Biochemist: The target is the ferric uptake regulation protein, with this sequence: MAKPIMQRLQAQGVRLTDQRRTIAAVLEDADDHPDVEELHARANARDARISLATVYRTVKLFQEAGILDRLEFGDGRARFEDSQRAHHDHLIDMDTGEVIEFIDPDIEALQEKIARRLGYRLEGHRLELLGRKIKD

The starting minibinder is: SLMKRFDKVLMKAKKYISEGDVEKIAVKLAKAYDENGSDKDLKKTFKEAIEEVGISEEKLKELFKKKGDEEDLKKVLNQ

Here is the predicted structure of the unmutated complex.
Amino acid sequence: MAKPIMQRLQAQGVRLTDQRRTIAAVLEDADDHPDVEELHARANARDARISLATVYRTVKLFQEAGILDRLEFGDGRARFEDSQRAHHDHLIDMDTGEVIEFIDPDIEALQEKIARRLGYRLEGHRLELLGRKIKD
Amino acid sequence: SLMKRFDKVLMKAKKYISEGDVEKIAVKLAKAYDENGSDKDLKKTFKEAIEEVGISEEKLKELFKKKGDEEDLKKVLNQ
């Protein structure tokens, strides 16, 4: 079971102001990949004092602490997810920015095989596929 | 407040400049605010941040004017 985001932030020594605690709670409750504007809307609904600039800085601090992963793709929108969420890979629609989660056992096995061939035990990976919908 | 005015400007700036550049500007503003920056300090920080990302104050005014957003920008550029 993954530890709550707030506990992991405290373990990393991140100073938790009231506003940062609110943003952490929004991220804990998220089951999607919000961008900064979506995070700000949710956080501002809980505490109207939270500015957009504060959300940008907070997610950057959380990312630097290893708590959030940043998903970057060609549409210019950065999205965020908990770094300890259950493992999955991402397919990013380059036209819309939609993020599709997947797990493929053949990819997992190949990644481990490659790492072993290079003399390593695989301790994790990130895979982001970028594509466009196939038209008939 | 001034930070709320910056919020409006930052949201609209995403139409004209990259997310990464908006992020850089926003992070600098939030840091200055956390360090008890005055309104004058915050406006100066904003001007420095836009120059740092390679956008002149005049170019930003031009871009905002095209969509009728110039009043929002004025509120954060004027001393």

How does it sit?

Structural biologist: Two of its helices lie against the target. On the first, M3 and D7 touch target S51, D7 and M11 touch target L52, and K14 pairs with target E37. On the second, E19, V22, E23, A26 and V27 surround target Y56, while A30, K31 and D34 meet target R57. These structures, and all the outcomes we discuss, are computed rather than measured.

Biochemist: Describe how M11->K + G20->D binds compared with the starting design.

Structural biologist: It is predicted to bind more tightly, and becomes the running best. K11 still rests against target L52, as lysine's long carbon stem allows. Position 20, on the second helix, had no stable contact and now forms a salt bridge with target R70. Binder V27 also shifts from target Y56 to R57. The new charge pair is a plausible cause, though neither mutation appears alone.

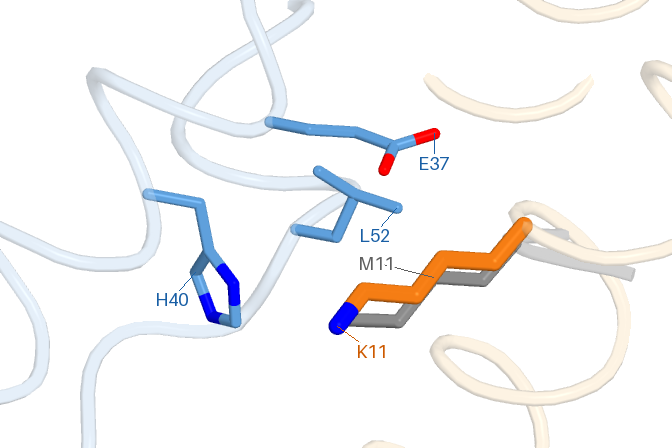
M11->K near target E37, H40 and L52, with the old side chain gray, the new one orange and target residues blue. Only one of the repeated predictions is pictured each time, with dashes for its possible hydrogen bonds; some don't hold up in repeat predictions, and the text doesn't count them.

Biochemist: Were the binder to carry K4->E + K15->E, how would it fare?

Structural biologist: Likely on par with the running best, which stays. Position 4 loses a hydrogen bond to the backbone of target A48, and position 15 has no lasting contact either way. Both first-helix sites seem to tolerate charge reversal.

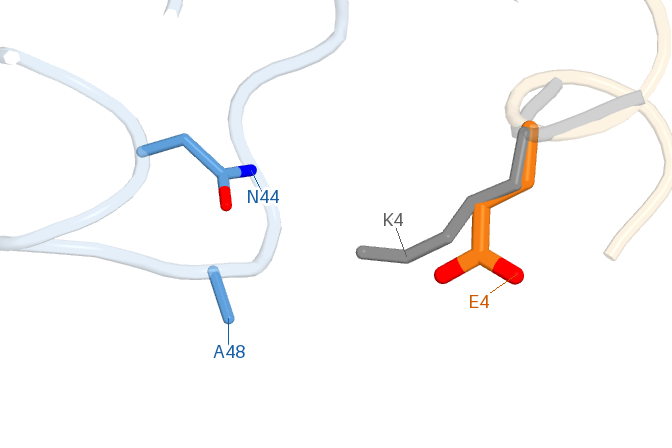
K4->E near target N44 and A48.

Biochemist: My colleague thinks L10->I + A30->L binds more poorly. Is that true?

Structural biologist: Yes, far more poorly, by prediction. L10 and A30 both lay against target A53, one from each helix, and the variant has no reliable placement. Leucine may overfill the space alanine occupied, but isoleucine's different branching could also matter.

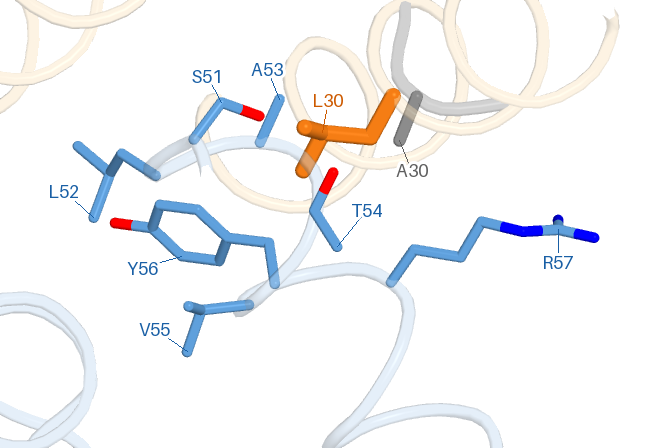
A30->L laid onto the earlier design's pose, beside target A53, T54 and R57.

Biochemist: How does D7->K + A30->L compare?

Structural biologist: Its predicted binding is much weaker, again without a trustworthy pose. D7 touched target S51 and L52 and hydrogen-bonded to the L52 backbone, a job lysine may be ill suited to. The recurrence of A30->L raises suspicion without isolating it.

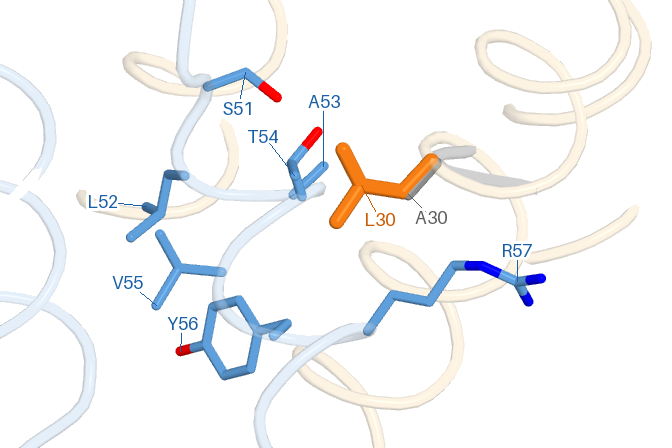
A30->L laid onto the earlier design's pose, along target S51 to R57.

Biochemist: What would K4->E + A30->Y do?

Structural biologist: It would likely fare far worse. Y30 touches target Y56 as well as A53 and R57, but the binder sits differently, and E4 has no stable contact. Since K4->E was tolerated earlier, tyrosine is the likely culprit, presumably too large for the original arrangement.

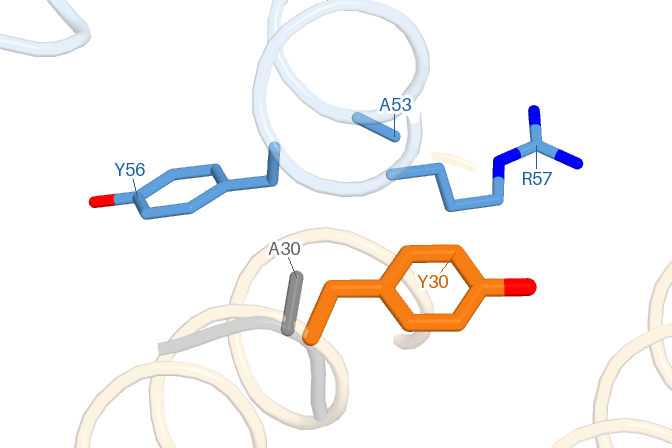
A30->Y with target A53, Y56 and R57, the earlier binder laid onto the variant's pose.

Biochemist: Is my colleague right that V22->I + E23->Q weakens binding?

Structural biologist: No, predicted binding is comparable, so the running best is unchanged. Both positions stay against target Y56. Glutamine replaces the salt bridge to target R70 with a hydrogen bond, and binder K14 gains packing against target E37. A charge at 23 appears optional.

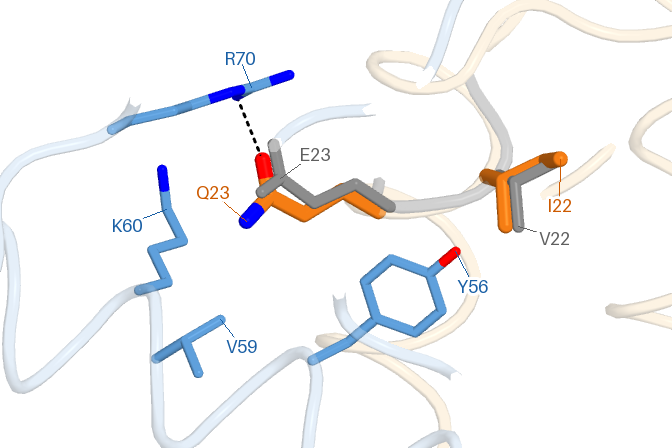
V22->I + E23->Q near target Y56, K60 and R70.

Biochemist: Describe the binding of L10->S + A30->I.

Structural biologist: It is modelled as far weaker, with no convincing pose. Serine removes much of the hydrophobic side chain that met target A53, while isoleucine adds branched bulk at 30. Either could disturb the fit.

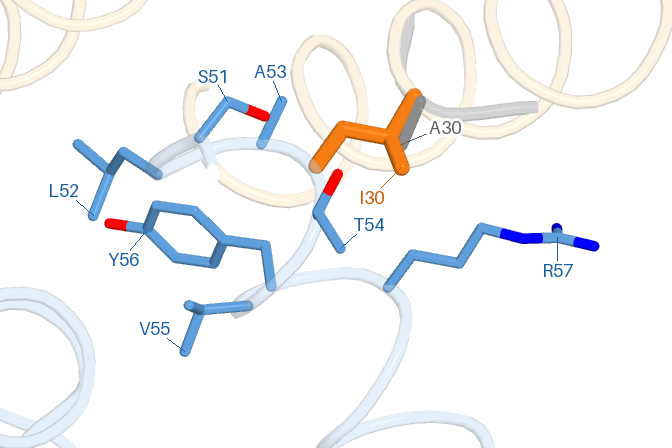
A30->I laid onto the earlier design's pose, beside target A53, T54 and R57.

Biochemist: Suppose the binder carried K4->L + D34->F?

Structural biologist: I would expect it to do far worse. L4 makes no lasting contact. D34 formed a salt bridge with target R57, whereas F34, in a different pose, lies against target Y56, V59, K60, R70, A78 and F80. The ring may favor that partly hydrophobic patch at the expense of the original interface.

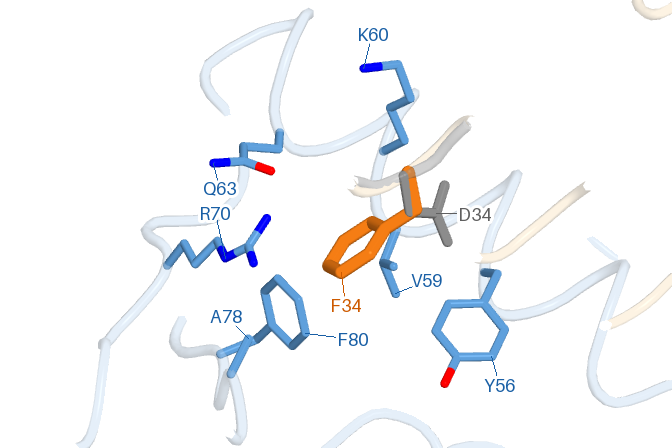
D34->F with target Y56, V59, K60 and F80, the earlier binder laid onto the variant's pose.

Biochemist: My colleague expects poorer binding from V27->D + K31->Q. Do you?

Structural biologist: Yes, the prediction is weaker. Both second-helix residues lay against target R57. Q31 still does, and D27 forms salt bridges with target R57 and K60, so the contacts don't explain the loss. Perhaps stripping water from aspartate costs more than the pairing returns.

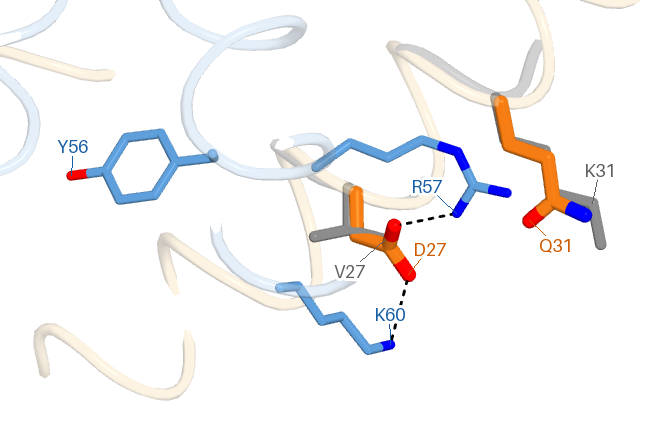
V27->D + K31->Q near target Y56, R57 and K60.

Biochemist: How does A30->S + Y33->D bind relative to the running best?

Structural biologist: More tightly, as modelled, and it takes over as the running best. S30 keeps alanine's contacts with target A53 and R57 and adds a hydrogen bond to target T54. Position 33 has no stable contact before or after. Binder E19 gains a hydrogen bond to the backbone of target A78, while K4 loses its bond to target A48. Serine seems small enough to fit while offering a useful hydroxyl, but Y33->D may contribute indirectly.

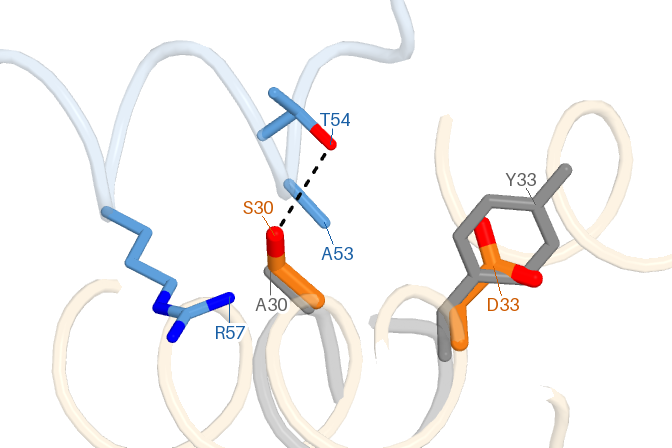
A30->S + Y33->D near target A53, T54 and R57.

Biochemist: On that background, how would D7->N + L29->Q fare?

Structural biologist: Likely far worse, and no dependable pose emerges. Asparagine keeps aspartate's size but lacks its charge, which may matter at the backbone of target L52. L29 only grazed target A53, though making it polar could unsettle the binder's own fold.

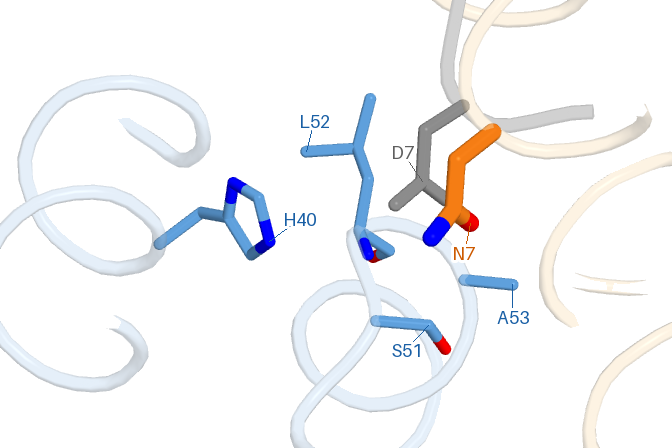
D7->N near target S51, L52 and A53.

Biochemist: Is it true that L10->F + E19->S binds more poorly?

Structural biologist: Yes, according to the prediction. Unlike leucine, which rested on target A53, F10 only brushes target L52 and A53. E19 lay against target Y56 and hydrogen-bonded to it and to the A78 backbone; serine, probably too short, just grazes target G76. Binder E23 also loses its salt bridge, which in the running best is with target K60.

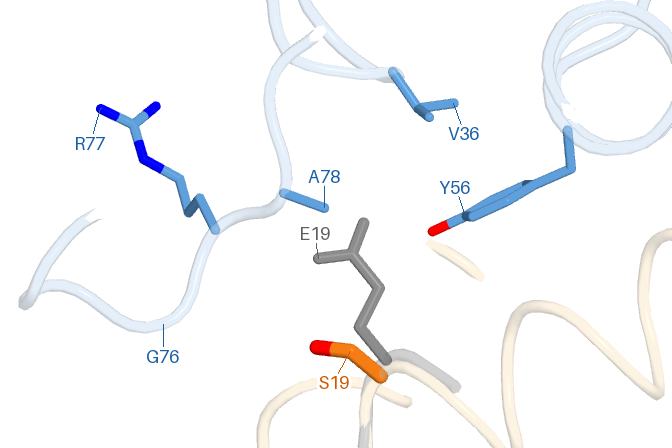
E19->S near target Y56, G76 and A78.

Biochemist: Describe how A26->L + D34->L compares.

Structural biologist: Its computed binding is much weaker, and the pose changes. A26 nestled against target A53 and Y56, but leucine hardly reaches A53. Position 34 gives up salt bridges with target R15 and R57 for packing on target Y56, V59, K60 and F80 and a backbone hydrogen bond to target R70. That echoes F34, although crowding at 26 could also drive the move.

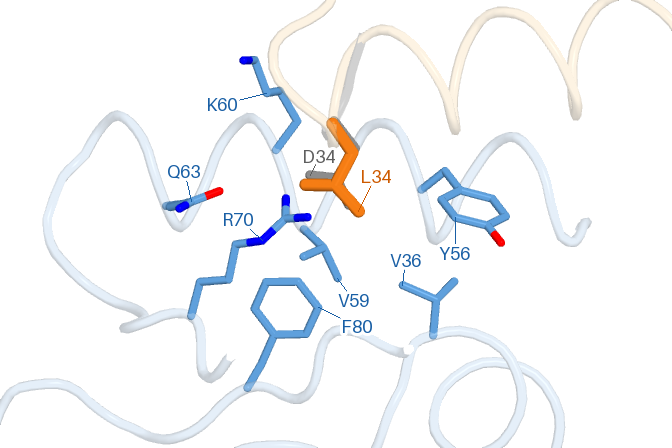
D34->L with target Y56, V59, K60 and F80, the earlier binder laid onto the variant's pose.

Biochemist: What if it carried E19->I + E23->H?

Structural biologist: Expect it to fare far worse. Isoleucine cannot make glutamate's side-chain hydrogen bonds, and only skims target Y56 and G76. H23 stays against target Y56 and bonds to its backbone, but the salt bridge with target K60 goes. Since glutamine was tolerated at 23, I suspect position 19, without clearing histidine.

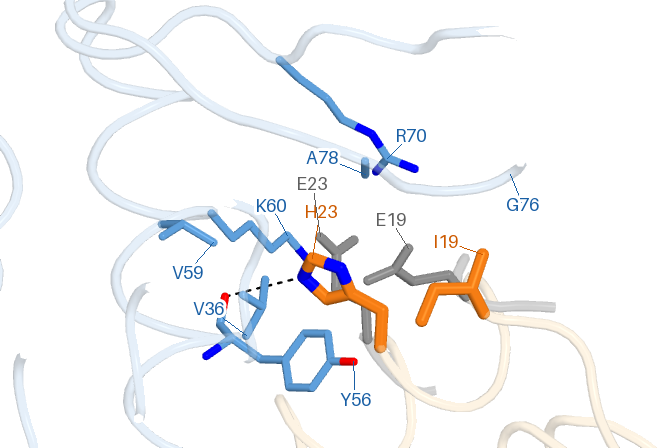
E19->I + E23->H near target Y56, K60 and G76.

Biochemist: My colleague believes D7->H + L10->W binds less well. Your opinion?

Structural biologist: The prediction agrees, by a wide margin, and offers no credible pose. Two rings replace the residues that met target S51, L52 and A53. They may crowd that stretch, and histidine may not reproduce aspartate's bond to the target backbone.

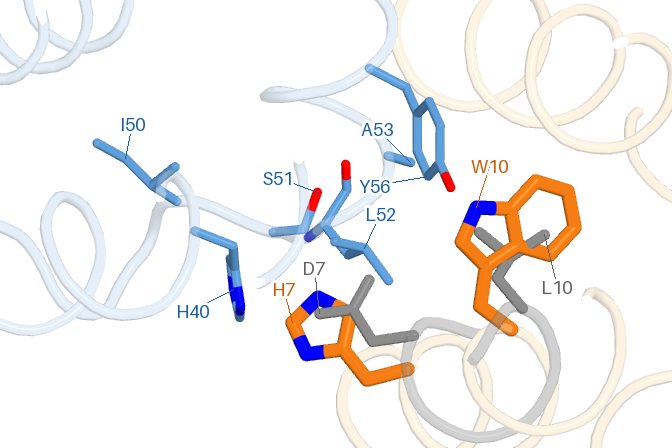
D7->H + L10->W near target S51, L52 and A53.

Biochemist: How does E19->Q + K31->D bind by comparison?

Structural biologist: More weakly, in the model. Q19 loses glutamate's hydrogen bonds and only brushes target R70, G76, R77 and A78, suggesting that length alone is not enough. D31 gains a salt bridge with target R57, but binder D34 loses its own, perhaps through competition. The binder's links from E23 to target K60 and from S30 to target T54 also disappear.

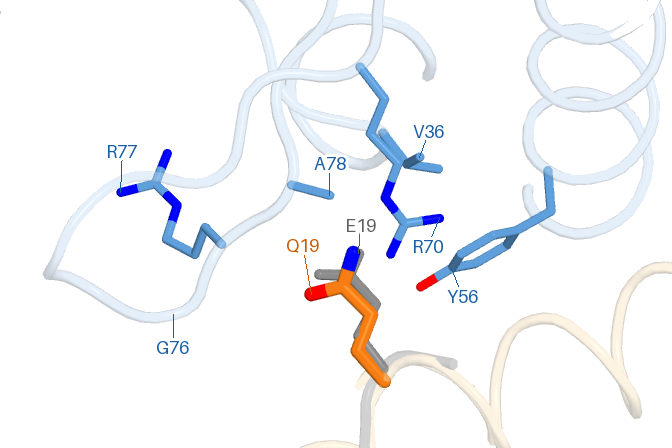
E19->Q near target Y56, R70, G76 and A78.

Biochemist: Were it to carry K14->I + A26->Y, what then?

Structural biologist: Likely far worse, with no reliable placement. Isoleucine cannot keep lysine's salt bridge with target E37, and tyrosine probably overfills the space against target A53 and Y56. The two effects cannot be separated.

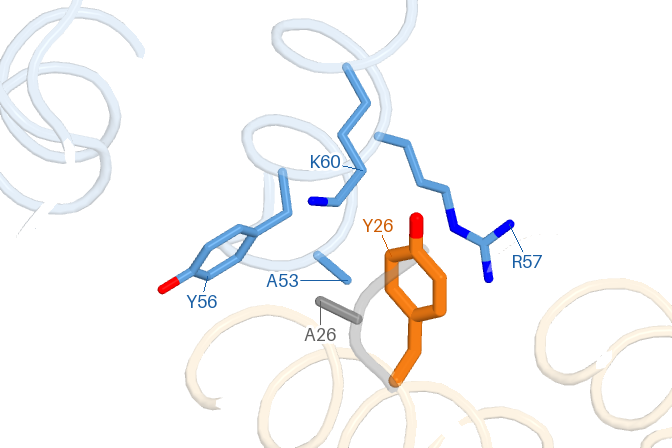
A26->Y near target A53, Y56, R57 and K60.

Biochemist: Would my colleague be right that E23->M + D41->E binds more poorly?

Structural biologist: No, predicted binding is comparable, and the running best stays. Methionine lies against target Y56 and K60, which may compensate for the lost salt bridge. Position 41, on the third helix, has no stable contact either way, and binder K11 gains a contact with target E37.

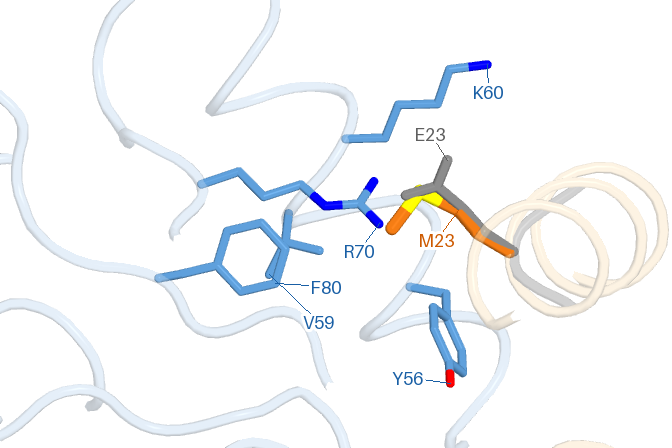
E23->M near target Y56, V59 and K60.

Biochemist: Which design is best overall?

Structural biologist: The one carrying M11->K + G20->D + A30->S + Y33->D. It has a confidently modelled interface and is predicted to bind far better than the start. Its sequence is: SLMKRFDKVLKKAKKYISEDDVEKIAVKLSKADDENGSDKDLKKTFKEAIEEVGISEEKLKELFKKKGDEEDLKKVLNQ

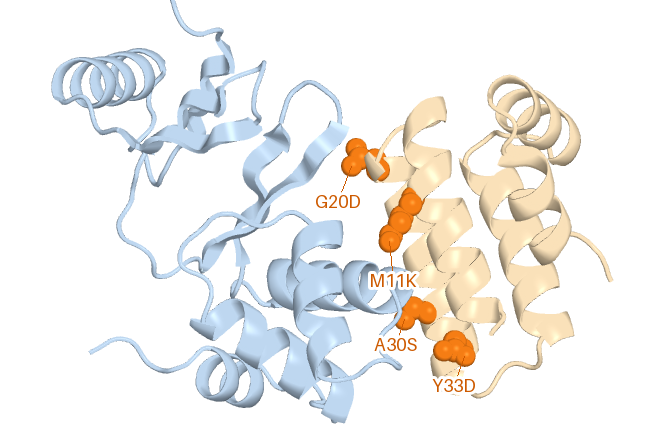
The final complex, with the target pale blue, the binder pale orange and side chains that differ from the start as orange spheres.

Biochemist: What does this target want from a binder?

Structural biologist: The predictions favor small residues against target A53: alanine at binder position 26, and serine or alanine at 30, where serine can also bond to target T54. They favor leucine at 10, aspartate at 7 for the backbone of target L52, and glutamate at 19 for target Y56 and the A78 backbone. Around these sit charge pairs: binder K14 with target E37, binder D20 with target R70, and binder D34 with target R15 and R57. Binder V27 and K31 are best left against target R57. There is more freedom at 4, 15 and 41, while 22 accepts isoleucine and 23 accepts glutamine or methionine.

The models argue against bulk at 26 or 30, hydrophobic residues at 34, and replacing D7, L10 or E19, though mutations came in pairs, so individual blame is mostly inferred. Extra acids beside target R57, at 27 or 31, made salt bridges yet accompanied weaker predicted binding, so a new contact needs to be judged by what happens to the whole interface.